# Shaping a minibinder against an Arc family DNA-binding protein

Target, an Arc family DNA-binding protein from Hyphomicrobiales: MTSGRPGRGADQFPLRLPPGLRDRIKAYAERHGRSMNTEIVRVLEREFPEPWTVEERVSSLLGLIATLKNAGSDSRIDTLSQALEETVQGIVTGRMQGVDEEARRRIQERFETWQIERNEDAQVQYTHNMDDDELAAFMAGKGTAKF

Starting design, a 75-residue minibinder: SEEKIIELIKELLEFGSPASFILIDIILIVLPKEVISKSVLKEILKLLEDYKEKNGKDDKDIDEFIEIIKEMINQ

This is the structural model for those sequences.
């Protein structure tokens, strides 16, 4: 194990880069006032962010809902729908700690099913009282139902 | 903590949007059966049953959540 000192690479490994990539990374990093190592780490952390815990996500959702109780009704639905998507993305990409692979697959499949059912239920209720001309116009311009 | 999970489910039920019910479903899927106590599961069950009585409607989402919790309690 390396010394574990700050700024020293306890997690070092050699990385082979295709021809030309080192120079492109170096040029980009220098243009932004950063070292090549700093730029590589920035990109890697963006693509592989630190995991969430389930407890942290639960607390975050509680805080969000407390805020939404004071918000206007239209923005409440949009904001909670975004939080749902963030939560699902965190689970399916493996960012959320404590969710095993079986649960991850169940959530992905369940979410896809819920999206289909919600879209179909919304379309059925909305179209129930439409005549043929109204239905044709709706089908031509239909959007995704909100969560 | 387990108390925060109960509170979150309560708040999501009160919010009552399609997104809030999907979030409840996700919570129930990620709950580790071996770690969460049966007393907490019974509190969640009571919350769901109270919600169903208060709203007085057949709601397939609530009925499904009740069934899931009952299965978790009975192993």
């Amino acid at each position: 194990m390396t010394s574990g000192r700050p700024g020293r690479g306890a997690d070092q490994f050699p990385l082979r880069l295709p021809p030309g990539l080192r120079d492109r990374i170096k040029a980009y990093a220098e243009r932004h006032g950063r070292s090549m190592n700093t730029e590589i780490v920035r990109v890697l952390e963006r693509e592989f962010p630190e995991p969430w815990t389930v407890e942290e996500r639960v607390s975050s959702l509680l805080g969000l809902i407390a805020t939404l109780k004071n918000a206007g009704s239209d923005s409440r639905i949009d904001t909670l729908s975004q939080a749902l998507e963030e939560t699902v993305q965190g689970i399916v990409t493996g960012r959320m700690q404590g969710v095993d692979e079986e649960a991850r697959r169940r959530i992905q499949e369940r979410f896809e099913t819920w999206q289909i059912e919600r879209n179909e239920d919304a379309q059925v209720q909305y179209t129930h009282n439409m005549d043929d001309d109204e239905l044709a116009a709706f089908m031509a311009g239909k959007g995704t139902a909100k969560f | 903590s387990e108390e925060k999970i109960i509170e979150l489910i309560k708040e999501l039920l009160e919010f009552g949007s399609p997104a809030s019910f999907i979030l409840i479903d996700i919570i129930l899927i990620v709950l580790p059966k071996e770690v969460i106590s049966k007393s907490v599961l019974k509190e969640i069950l009571k919350l769901l049953e109270d919600y169903k009585e208060k709203n007085g409607k057949d709601d397939k989402d609530i009925d499904e959540f009740i069934e899931i919790i009952k299965e978790m309690i009975n192993q």

The site lies mostly on the target's helices. The binder's first helix meets a nonpolar stretch that includes target Val58, Leu61, Leu62 and Ile65. Its second helix crosses target Leu80, Leu84, Ile107 and Trp114, beside the positively charged Arg106 and Arg110. All structures and outcomes here are computed predictions, with no experimental measurement behind them.

Each round is compared with the reference, the best design up to that point.

## The first helix and supporting positions

Round 1 makes L8F, which is predicted to be harmful. In the reference, binder Leu8 nestles among target Val58, Leu61 and Leu62. With phenylalanine there, the binder cannot be placed reliably on the target, perhaps because the rigid ring is too large for the space.

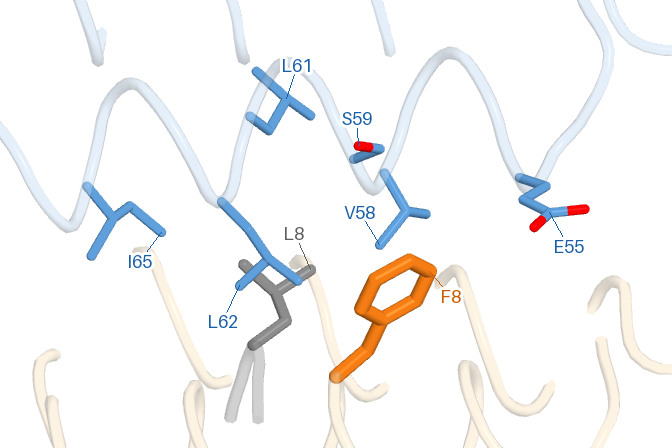
L8F among target Val58, Leu61, Leu62 and Ile65, with the old side chain gray, the new one orange and target residues blue. Only one of the repeated predictions is pictured each time, with dashes for its possible hydrogen bonds; the text goes by what most predictions agree on, which may be fewer bonds.

Round 2 combines F21L and E64I, and predicted binding is weaker. Binder Phe21, on the second helix, has no consistent target partner, while Glu64, on the fourth, forms a salt bridge with target Arg110. The variant's binding mode is uncertain. Losing the charge pair could matter, but so could altered packing within the binder.

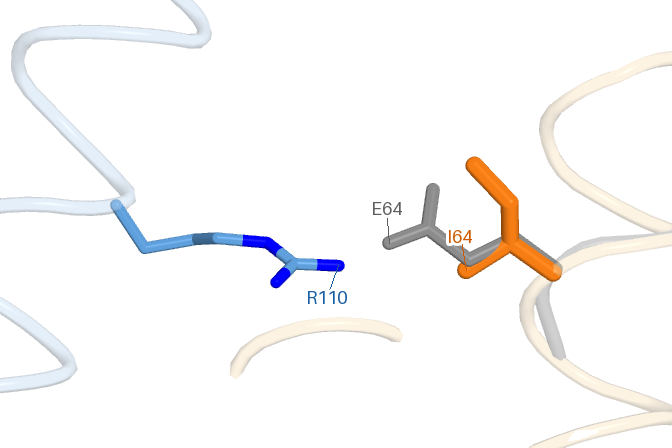
E64I near target Arg110, with the variant overlaid on the earlier pose.

Predicted binding also weakens with F15L in round 3. Binder Phe15 reaches from the first helix to target Leu68, Arg76 and Leu80, whereas the leucine variant yields no dependable complex. Leucine is still nonpolar but may be too small to span these partners.

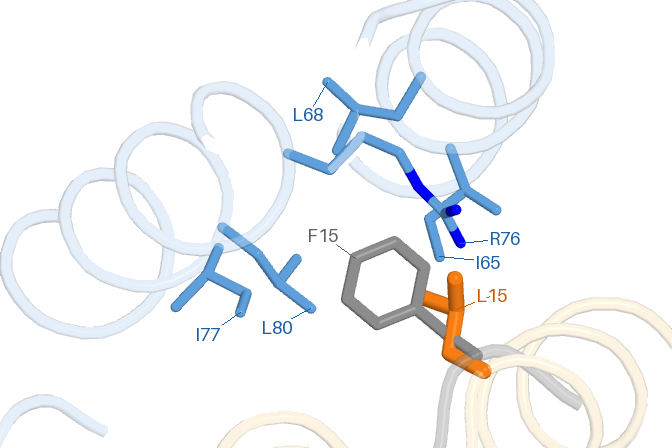
F15L overlaid on the earlier pose, near target Leu68, Arg76 and Leu80.

In round 4, L12I and E64K together are predicted to be harmful. Binder Leu12 originally rests against target Ile65, and isoleucine moves its branch point closer to the backbone. Lysine at 64 replaces the partner of target Arg110 with a like charge. Either change could explain why the variant has no well-defined placement.

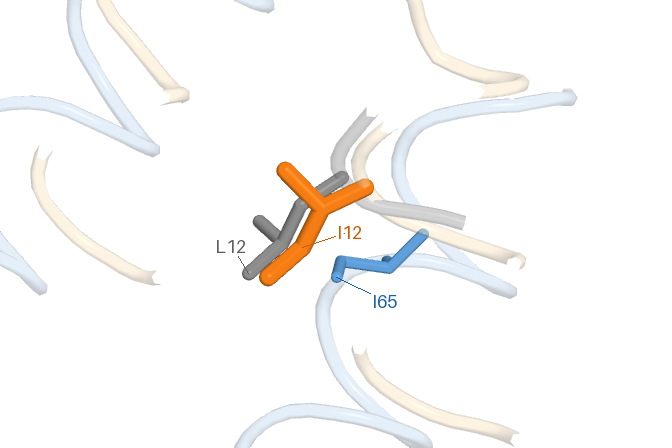
L12I beside target Ile65.

Round 5 tries L12R alone, and predicted binding is much weaker. The leucine's contact with target Ile65 gives way to an unresolved interface. A likely reason is that arginine's charge is costly to remove from water, and a nonpolar neighbor offers nothing in return. The starting design remains the reference.

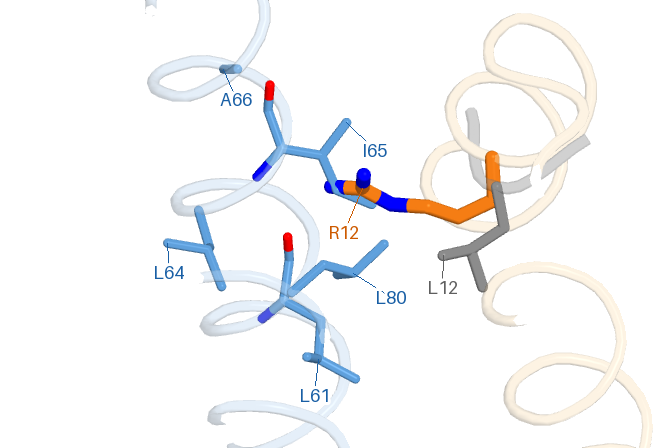
L12R overlaid on the earlier pose, near target Leu61, Ile65 and Leu80.

## The second helix and the loop beyond it

I22K, in round 6, is predicted to be helpful. Binder Lys22 lies against target Leu84 and Trp114, as the isoleucine did, while binder Ile26 trades its contact with target Ile107 for one with Trp114. Lysine's hydrocarbon stem can cover nonpolar surface while its charged tip stays in water, although these contacts do not clearly explain the gain. The reference now carries I22K.

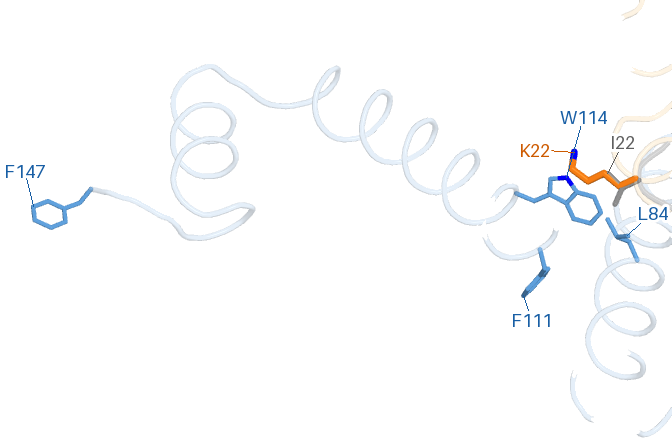
I22K with target Leu84, Phe111, Trp114 and Phe147.

Round 7 pairs E11I with I29S and gives far weaker predicted binding. Binder Glu11, on the first helix, touches target Ile65 and forms a salt bridge with Lys69. Binder Ile29, on the second, fits among target Ala103, Arg106, Ile107 and Arg110. The variant, which cannot be positioned with confidence, gives up both a charge and nonpolar bulk, and their effects cannot be separated.

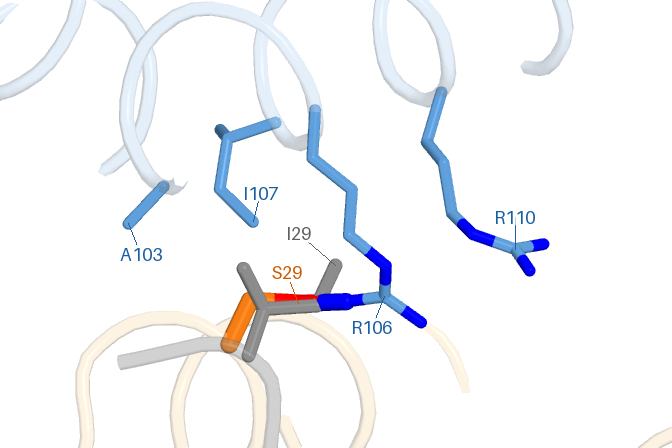
I29S among target Ala103, Arg106, Ile107 and Arg110.

In round 8, I29D is predicted to be very harmful. Binder Asp29 gains a salt bridge with target Arg106 and still touches Ile107, but loses the isoleucine's contacts with Ala103 and Arg110. Nearby arginines can make an acid look attractive, yet the new charge pair apparently fails to repay the lost packing.

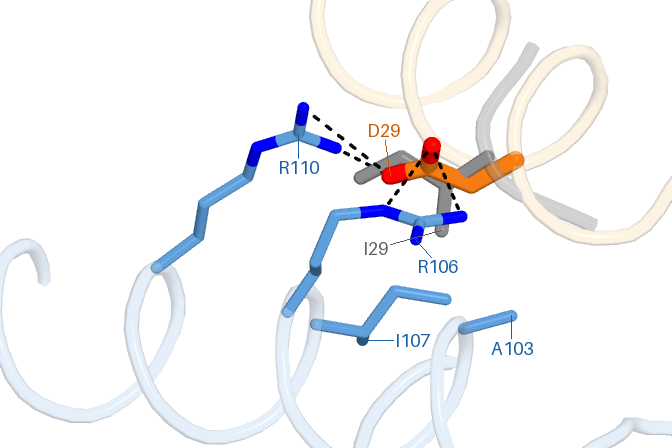
I29D with target Ala103, Arg106, Ile107 and Arg110.

Round 9 introduces E34L, and predicted binding is stronger. Glu34, in the loop after the binder's second helix, has no regular partner, whereas leucine reaches target Val54 and plausibly extends the nonpolar interface. Elsewhere, binder Leu23 and Ile26 regain contact with target Thr87 and Ile107, respectively. Binder Lys33 settles against target Asp100 and is no longer close to the like-charged Arg106. E34L joins I22K in the reference.

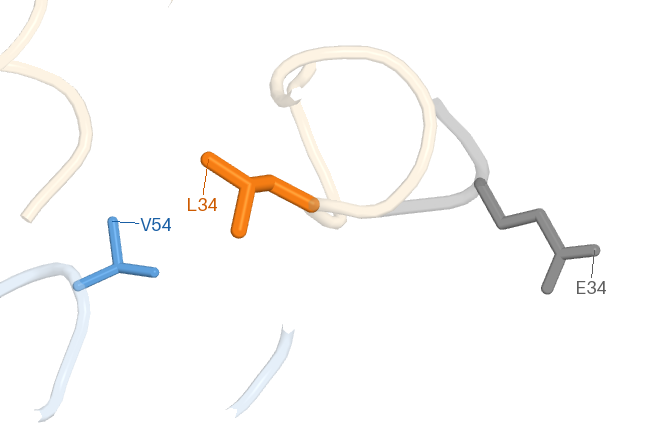
E34L beside target Val54, with the old binder overlaid on the new pose.

Together, D25E and K33G are predicted to be helpful in round 10. Binder Glu25 keeps the aspartate's salt bridge to target Arg110 but not its packing against Arg110 and Trp114. Gly33, at the end of the second helix, only grazes target Asp100, with which the lysine formed a salt bridge. Target Arg110 also loses its contact with binder Ile29 and its bridge to Glu64.

These losses do not explain an improvement. Glutamate generally suits a helix better than aspartate, and glycine can ease the turn out of one, but neither substitution is tested alone. Both are carried forward.

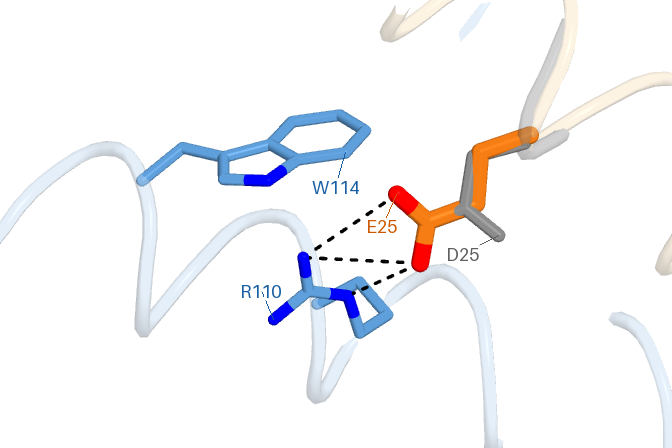
D25E beside target Arg110 and Trp114.

## The middle of the second helix

With L23Q in round 11, predicted binding becomes much weaker. Binder Leu23 sits against target Leu80, Leu84 and Thr87, and the glutamine variant finds no convincing arrangement on the target. Glutamine is similar in size, but its amide probably lacks hydrogen-bond partners in this largely nonpolar patch.

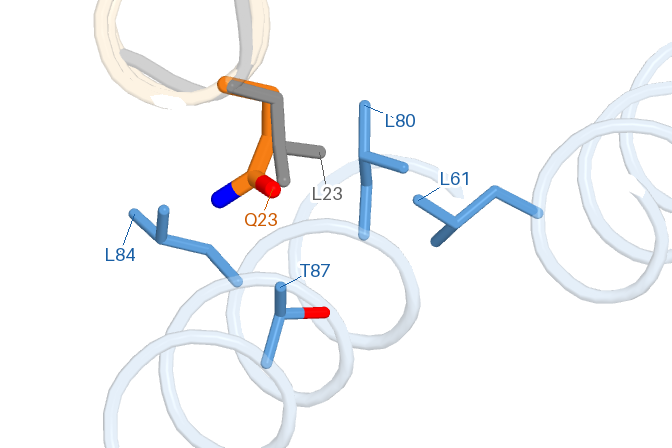
L23Q overlaid on the earlier pose, among target Leu61, Leu80, Leu84 and Thr87.

Round 12 makes I26L, which is predicted to be strongly harmful. Binder Ile26 contacts target Ile107 and Trp114 in the reference, but with leucine the complex is poorly defined. The two side chains are isomers, so the result suggests that this position depends on shape as well as hydrophobicity.

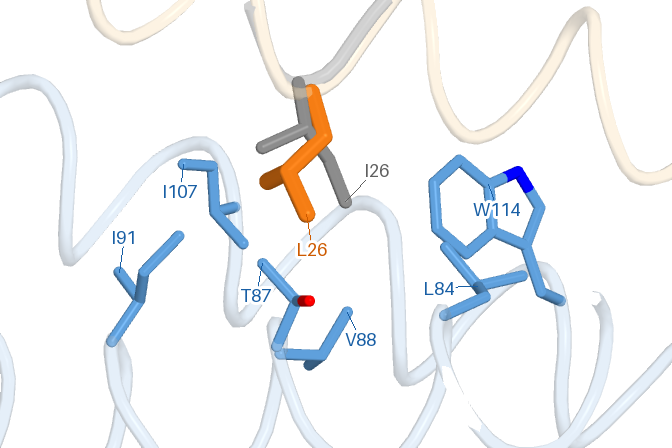
I26L overlaid on the earlier pose, near target Leu84, Ile91, Ile107 and Trp114.

Predicted binding is far weaker after L28E in round 13. Binder Leu28 makes no lasting contact with the target, and glutamate merely brushes target Arg110. Binder Glu25 gains a hydrogen bond to target Trp114, binder Ile26 switches from target Ile107 to Leu84, and binder Ala19 loses target Ser81. These scattered changes suggest that Leu28 supports the binder's own fold and so helps position the helix.

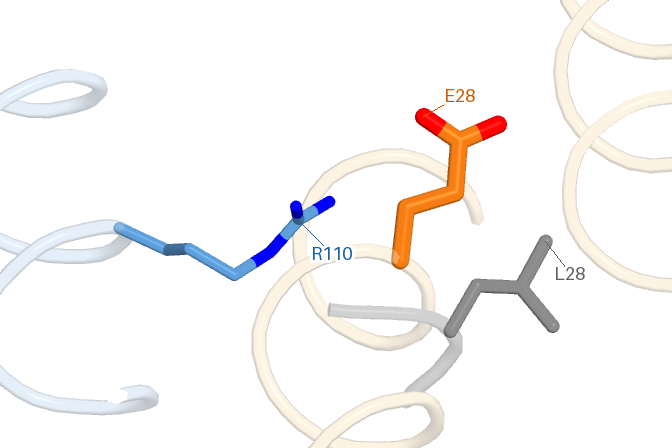
L28E near target Arg110, with the old binder overlaid on the new pose.

## The loop and the helical faces

In round 14, L34Y is predicted to be harmful. Tyrosine retains the leucine's contact with target Val54, adds one with Gly98 and forms a hydrogen bond to that glycine's backbone. The contacts alone do not account for the decline, a reminder that extra interactions need not improve a design.

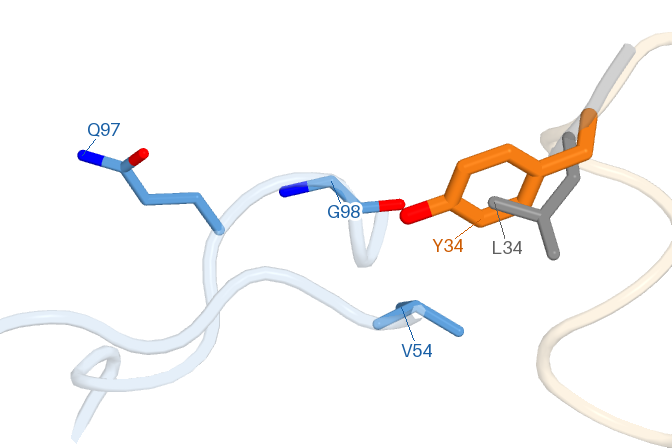
L34Y with target Val54, Gln97 and Gly98.

A19K follows in round 15, with much weaker predicted binding. Binder Ala19, early in the second helix, tucks against target Leu80, Ser81 and Leu84. No trustworthy placement emerges for the lysine variant, probably because a long, charged side chain cannot fit where the helices approach so closely.

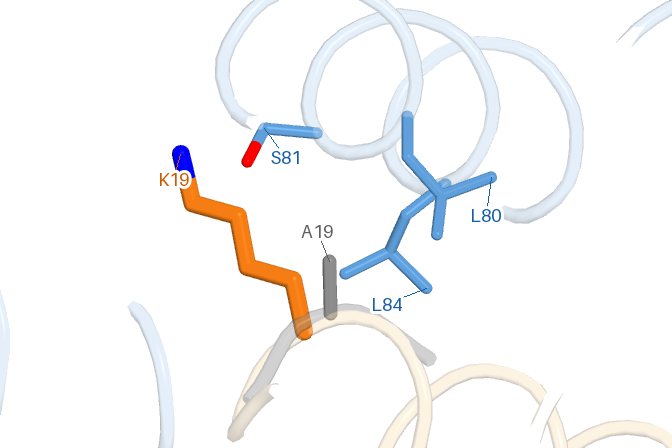
A19K overlaid on the earlier pose, against target Leu80, Ser81 and Leu84.

Round 16 restores the original loop residue with L34E, and this is predicted to be very harmful. The contact with target Val54 disappears, glutamate finds no stable replacement, and the binder shifts on the target. Together with round 9, this supports the idea that Leu34 helps anchor this edge of the interface.

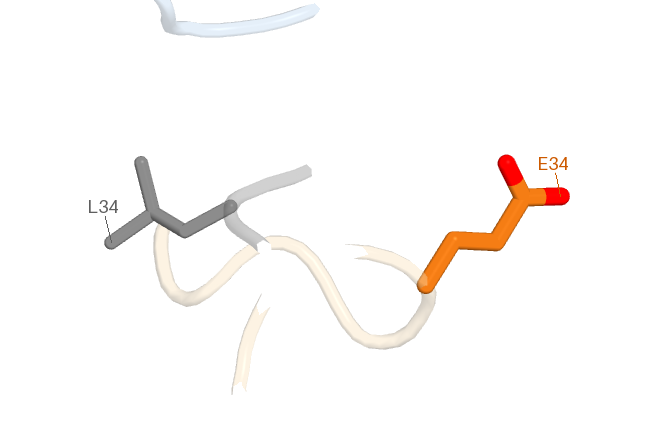
L34E with the old binder overlaid on the new pose and no target residue close enough to draw.

Round 17 combines E7R with L23Q, and predicted binding is far weaker. In the reference, Glu7 on the binder's first helix leans against target Leu62, and binder Leu23 meets target Leu80, Leu84 and Thr87. The variant's contacts cannot be assigned reliably. L23Q alone causes a large predicted loss in round 11, so little can be concluded about E7R.

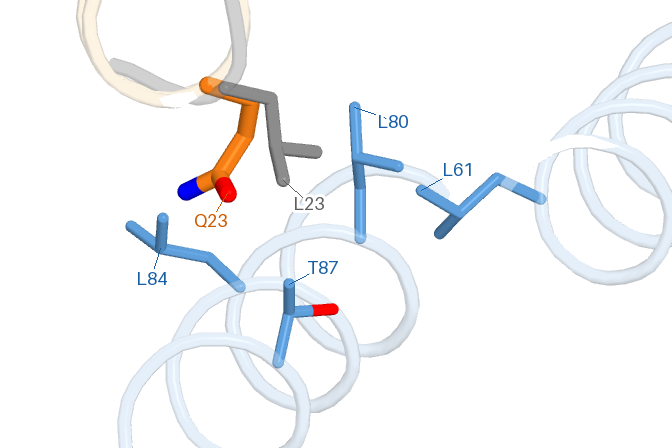
L23Q in the double variant, overlaid on the earlier pose near target Leu61, Leu80, Leu84 and Thr87.

## The whole interface

The best design is the reference from round 10, carrying I22K, D25E, K33G and E34L. Its predicted binding is much stronger than that of the starting design, and its interface is modelled with confidence.

Final design: SEEKIIELIKELLEFGSPASFKLIEIILIVLPGLVISKSVLKEILKLLEDYKEKNGKDDKDIDEFIEIIKEMINQ

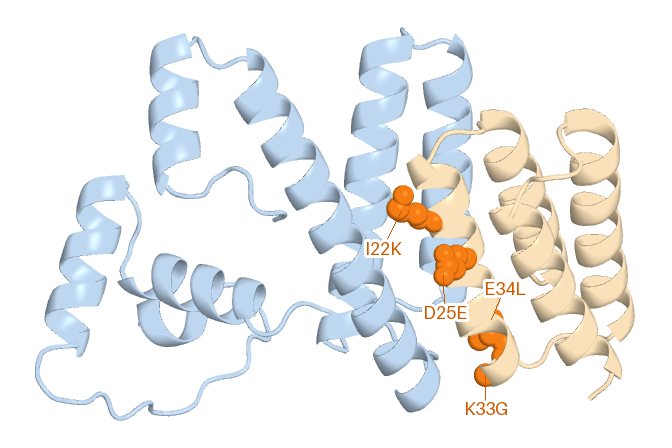
The final complex, with the target pale blue, the binder pale orange and side chains that differ from the start as orange spheres.

The predictions favor a closely fitted nonpolar face on two helices. On the binder's first helix, this means leucines at 8 and 12 against the target surface from Val58 to Ile65, and phenylalanine at 15 reaching toward Leu80. On the second, it means a small residue at 19, leucine at 23, and isoleucines at 26 and 29, with Leu28 retained as probable support. At loop position 34, facing target Val54, leucine is preferred to tyrosine or glutamate.

Charges appear best suited to the margins. The favored design pairs binder Glu11 with target Lys69 and binder Glu25 with target Arg110, and lays binder Lys22 against target Leu84 and Trp114. Glu25 and Gly33 are supported only as a pair.

The predictions argue against charged or polar replacements at 12, 19, 23, 28 and 29, and against assuming that one nonpolar side chain can stand in for another at 8, 15 or 26.